# Side-chain substitutions in a minibinder against an archaeal peptidase A2 domain

The target was a peptidase A2 domain-containing protein from a Candidatus Pacearchaeota archaeon. Its binding site spanned strands, loops and helices and was engaged by a three-helix, 74-residue minibinder.

Target sequence: MRIPVRVEFFAGGLRPVVTLTIRSEIPHIFGFVNAVIDTGSPTTILGAGDVQRMRISQIQMQKLTGEEKEVNLGGAQIKTRILSEANLSVGEKLNVKIPVQIPVKITKGTPPPSIIGVDFLLEGKLKFLFDPNAKEAYLETSD

Starting binder: NDDDEDLIKYYKQFARHQIVQMGIAGARNFFRSFIKEMLKAIEDLDEEEAEEYRKLAPKVKKIFKKEIKKAKKQ

Predicted complex (target, then binder):
Amino acid sequence: MRIPVRVEFFAGGLRPVVTLTIRSEIPHIFGFVNAVIDTGSPTTILGAGDVQRMRISQIQMQKLTGEEKEVNLGGAQIKTRILSEANLSVGEKLNVKIPVQIPVKITKGTPPPSIIGVDFLLEGKLKFLFDPNAKEAYLETSD
Amino acid sequence: NDDDEDLIKYYKQFARHQIVQMGIAGARNFFRSFIKEMLKAIEDLDEEEAEEYRKLAPKVKKIFKKEIKKAKKQ
């Protein structure tokens, strides 16, 4: 089955973008993001703008799994905490449960977008197909 | 403030995408659940943040209703 991914101008360039909902029970987090699929990222990371829009609080941040990690995004080192068990859904057809990194600080200026990394593709057993010349992209599941 | 206008635009776009993905009936049910989950998250917030959520939730609910009505006309 192929799930269409939008190819659009997003976060400063032509990018494959997917709208997904994110759900967690501990802490209670629920919202949505428009995320860039980035095979150059081993992990899935929320952008600081999406954290702000979802109203993820300091109290919720304190309930996240222990260690802060640093991640390099676009040449900047960003501290994150791990939401250890997040459900990421694309429409009704795809649901993937993975850890998600949450940035701990709100940056000034234009925050980076949320990133869907290789961990999402591995856990969902997905192929990612991207033809920027045709402005086409898909997530492909096994039958 | 200006962030509220951006947030409203964001929720309009989200609603449109969900209606396309789920259809009108599916999206209506999903939007109801969405509001419940949004308000449930208040339990993990301080009082100032919780109050912002309480103000936001009816605005989002209104947006969802408007987008459902628009989709019915099409």

The site combined an aromatic strand segment (target F30, G31 and F32) with polar surroundings, including target H28, R53, R55, Q60 and K63. All structures and outcomes described here were predicted by computation, and none was measured.

## Trial 1: Y to L at position 11, Q to S at 18, L to W at 45

Together, these substitutions were predicted to be neutral and were not kept. Binder L11 still lay against target F32, and position 18 still grazed target T19. Binder W45 traded target Q60 for H28, I29 and F30, hydrogen bonding to H28, without net benefit.

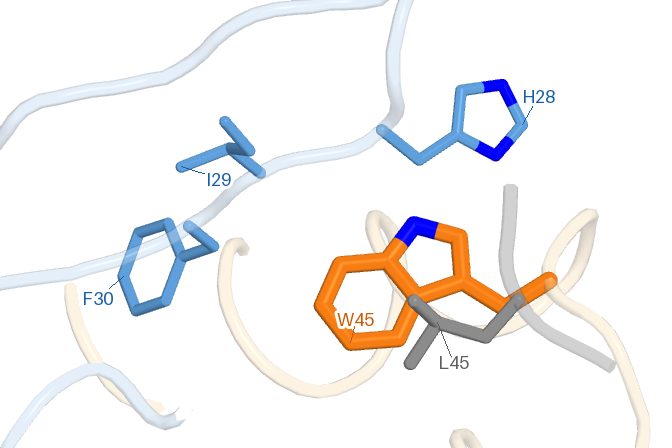
L to W at position 45 beside target H28, I29 and F30, with the old side chain gray, the new one orange and the target blue. Here and below, any dashes link polar atoms that lie close in one sampled model; the discussion ignores those that don't recur across predictions.

## Trial 2: Y to K at position 10, F to V at 14, Y to E at 53

This variant underperformed the starting design in silico and could not be placed reliably. It removed aromatic rings that had covered target F32 and R53 (position 10), T19 and F32 (position 14), and R55 (position 53). Any of these losses could have been responsible.

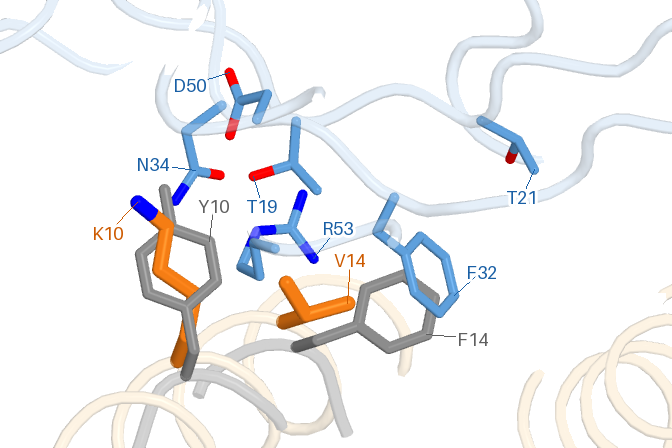
Y to K at position 10 and F to V at 14, near target T19, F32 and R53.

## Trial 3: F to Y at position 34, K to E at 40, L to N at 56

The combination was predicted to be deleterious, and its binding mode was uncertain. Binder F34 had rested across target F30, G31 and F32, where a hydroxyl might have been hard to bury. However, the substitutions facing target H28 (position 40) and R55 (position 56) could also have contributed.

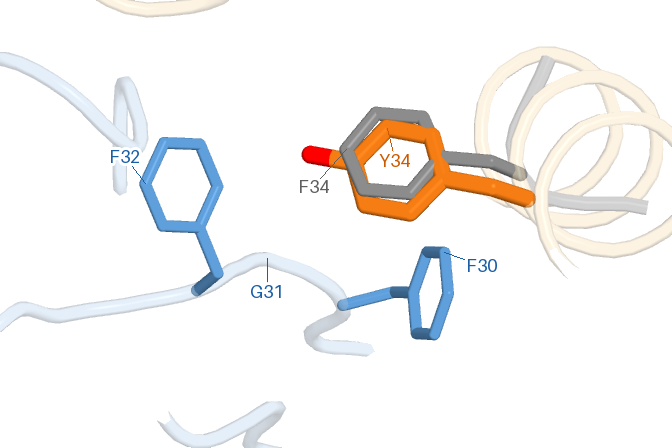
F to Y at position 34, with target F30, G31 and F32.

## Trial 4: D to I at position 3, Y to K at 10, E to L at 49

The predicted effect was neutral, so the starting design remained. Binder K10 kept target R53 but lost F32, I3 brushed target R55, and L49 stayed against target S57. This tolerance of K10 suggested that position 14 or 53 had mattered more in trial 2.

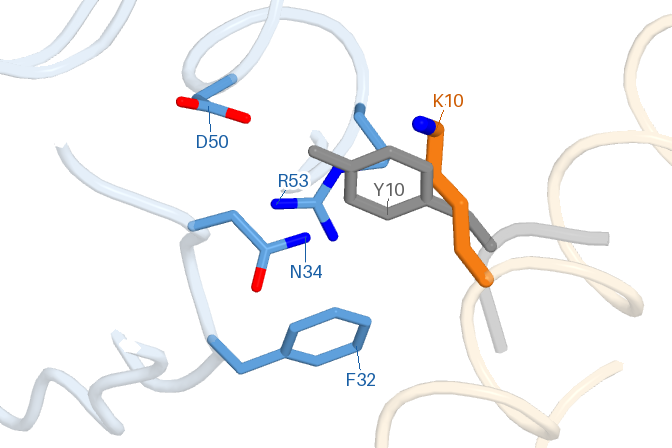
Y to K at position 10, near target F32 and R53.

## Trial 5: M to H at position 22, E to Q at 43, D to S at 44

These substitutions underperformed in silico, leaving no dependable arrangement of the complex. Binder D44 had formed a salt bridge with target K63 and a hydrogen bond to the H28 backbone. Short, uncharged serine could not supply that bridge, a plausible cause, although positions 22 and 43 changed too.

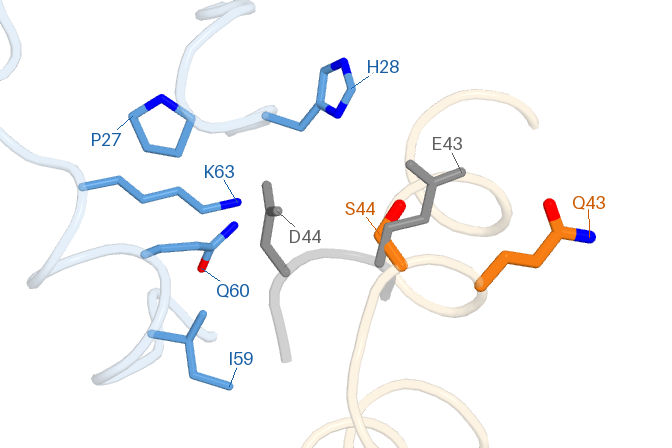
D to S at position 44 and E to Q at 43, overlaid on the earlier pose near target H28 and K63.

## Trial 6: Y to Q at position 10, G to R at 26, M to R at 38

This set was predicted to be beneficial and became the best design so far. Binder Q10 preserved the tyrosine's contacts and added a hydrogen bond to target N34. Binder R26 formed a new salt bridge with target E92, while binder R38 reached the backbone of target F30 and M54. These polar gains apparently outweighed contacts lost by binder E49 and Y53, though no single substitution could be credited.

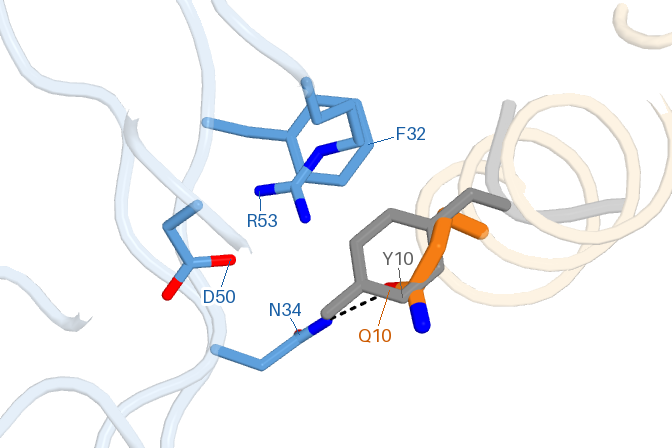
Y to Q at position 10, with target F32, N34 and R53.

## Trial 7: L to E at position 7, Y to V at 11, F to I at 34

The variant underperformed the best design so far in silico. Binder E7 gained a salt bridge with target R53 and V11 retained target F32, but I34 lost target G31. Lacking a side chain, glycine leaves a flat surface that a ring may cover better than a branched group.

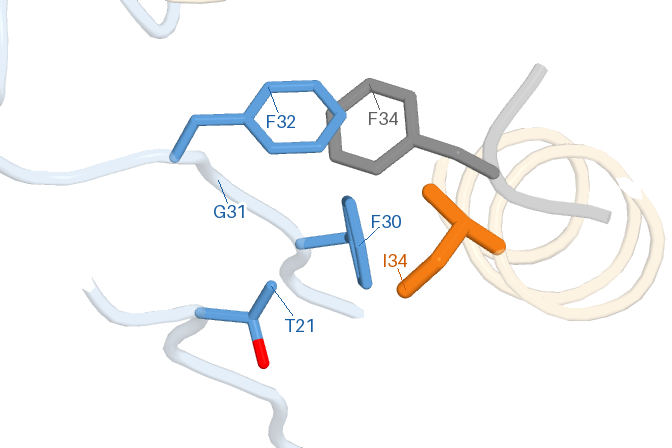
F to I at position 34, with target F30, G31 and F32.

## Trial 8: F to V at position 34

Alone, this substitution was predicted to be strongly deleterious, and the binder's placement became uncertain. Valine was probably too small to span target F30 to F32. With tyrosine and isoleucine also appearing in poorer variants, the position seemed to need a large, flat, nonpolar group.

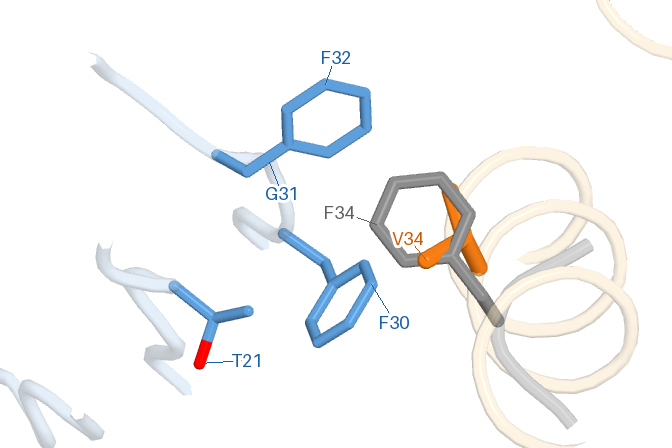
F to V at position 34, near target T21, F30, G31 and F32.

## Trial 9: L to K at position 45

Lysine outperformed leucine by a wide margin in silico and was carried forward. In this binder loop, leucine had lain against target P27, H28, Q60 and K63. Lysine instead hydrogen bonded to target Q60 and the R55 backbone. Its long, amine-tipped chain probably suited these acceptors, outweighing hydrogen bonds lost by binder H17 and R38.

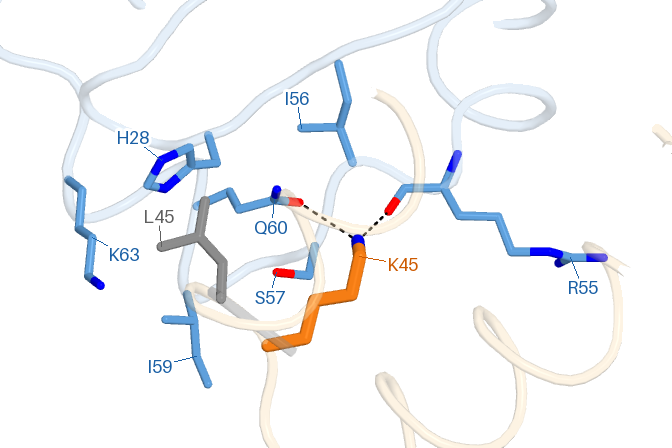
L to K at position 45, with target H28, R55, Q60 and K63.

## Trial 10: Q to L at position 18

A strongly deleterious effect was predicted. Both side chains only skimmed target T19, so the contacts did not explain the size of the loss.

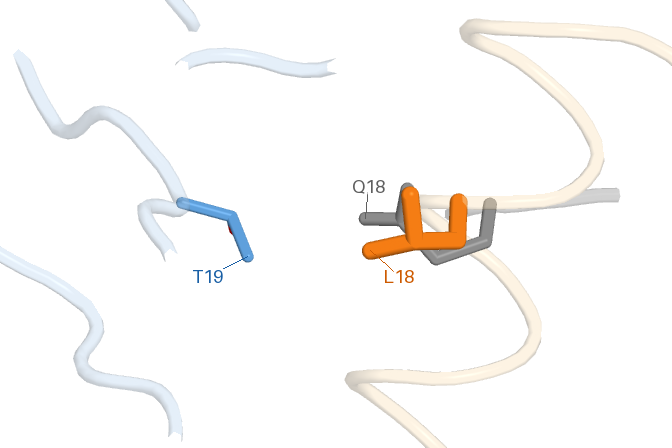
Q to L at position 18, beside target T19.

## Trial 11: E to W at position 37

Tryptophan underperformed glutamate in silico. It kept target F30 and added R23, but binder F34 lost target G31 and binder A41 lost target H28. The bulky ring may have disturbed its neighbours' fit.

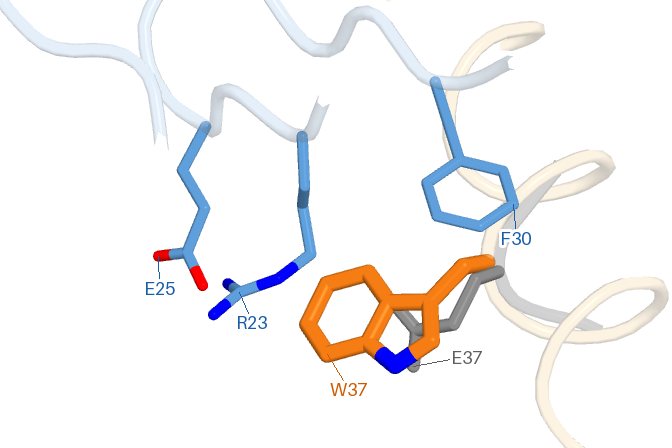
E to W at position 37, with target R23, E25 and F30.

## Trial 12: R to L at position 38

This substitution was predicted to be deleterious. Arginine by now made only marginal contact with target F30, as did leucine. Any explanation was probably indirect: binder A41 and D46 lost target H28 and I59, respectively, although binder K40 gained a salt bridge with target E25.

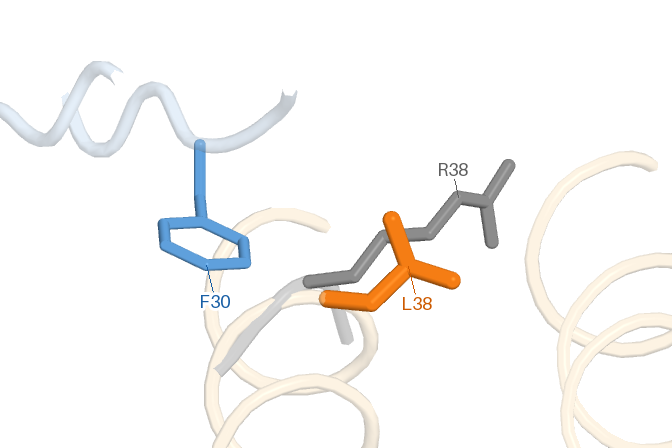
R to L at position 38, beside target F30.

## Trial 13: F to M at position 14, D to Q at 44, K to Y at 45

In silico, this variant underperformed, and the binder shifted. Binder M14 lost target T21, Q44 lacked the salt bridge with target K63, and Y45 exchanged the lysine's hydrogen bonds for one to the target H28 backbone. Disrupting the polar contacts of positions 44 and 45 was a likely cause.

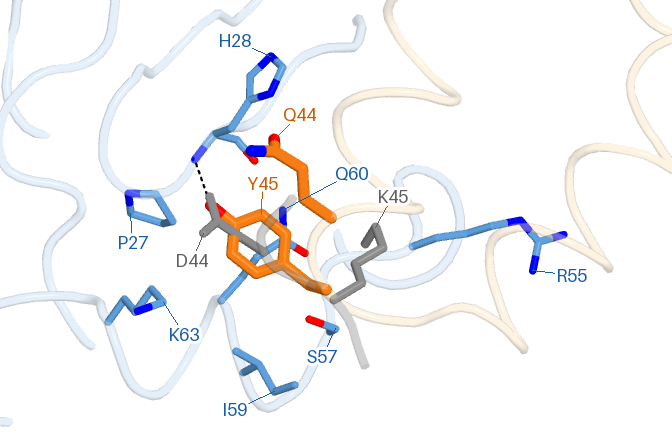
K to Y at position 45 and D to Q at 44, near target H28, R55, Q60 and K63.

## Trial 14: L to I at position 7, E to K at 43

The pair was predicted to be beneficial and was retained. Binder I7 lay along target R53 as leucine had, while K43 settled against target H28, which glutamate had hardly reached. Binder E37 also met target R23. Closer contact may have helped, but neither substitution was tested alone.

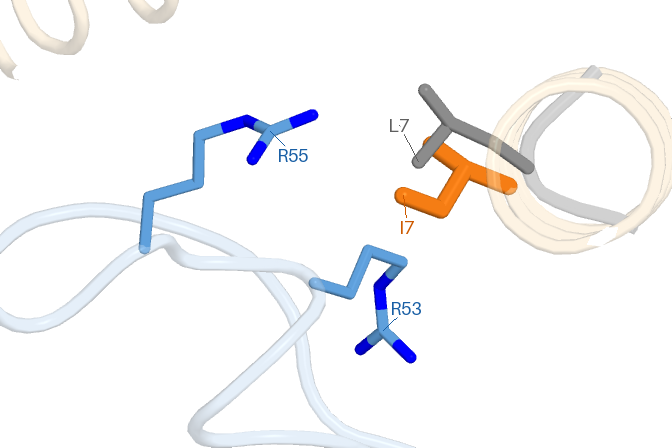
L to I at position 7, near target R53 and R55.

## Trial 15: D to M at position 2, D to S at 3, A to V at 41

These substitutions outperformed the best design so far in silico and were adopted. Binder M2 made new contacts with target G49 and R53, whereas S3 made no lasting contact. Binder V41 extended alanine's reach from target H28 to I29 and F30. The added nonpolar contact plausibly accounted for the gain.

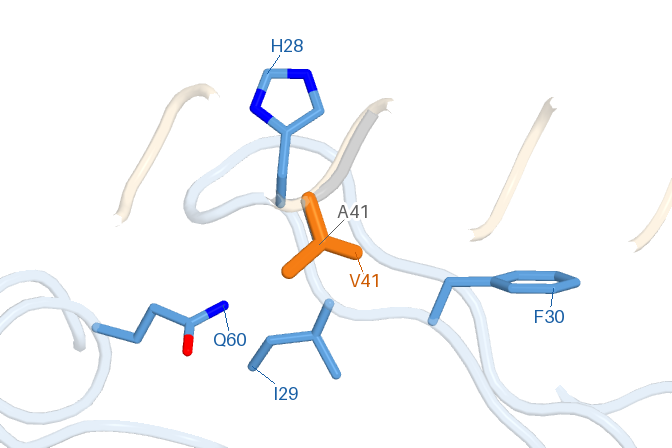
A to V at position 41, with target H28, I29 and F30.

## Trial 16: N to K at position 29

The substitution was predicted to be neutral and was not kept. Consistent with this, neither side chain engaged the target steadily.

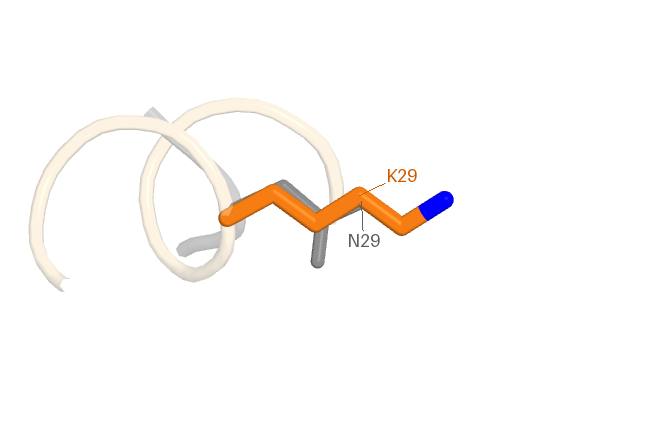
N to K at position 29, with no target residue close enough to draw.

## The final design and the target's preferences

The best design overall combined the substitutions from trials 6, 9, 14 and 15. It far outperformed the starting design in silico, with a confidently predicted interface.

Final binder: NMSDEDIIKQYKQFARHQIVQMGIARARNFFRSFIKERLKVIKDKDEEEAEEYRKLAPKVKKIFKKEIKKAKKQ

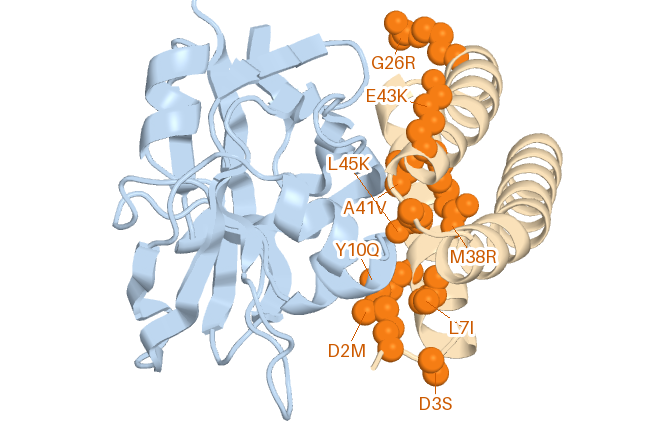
The final complex, with the target pale blue, the binder pale orange and substituted side chains as orange spheres.

The predictions favored a nonpolar centre, with binder F34 spanning target F30 to F32, flanked by binder Y11, F14 and V41. Beside it, they favored lysine at position 45 for target Q60 and the R55 backbone, and an acid at position 44 for target K63. Single substitutions supported F34 and K45 most clearly, along with keeping polar Q18, E37 and R38. Binder M2, I7 and Q10 around target R53, and K43 against target H28, were supported only in combinations.

The predictions argued against shrinking position 34, placing leucine at 18 or 38, and adding tryptophan's bulk at 37. More tentatively, they disfavored a hydroxyl at position 34 and removing the charge at 44.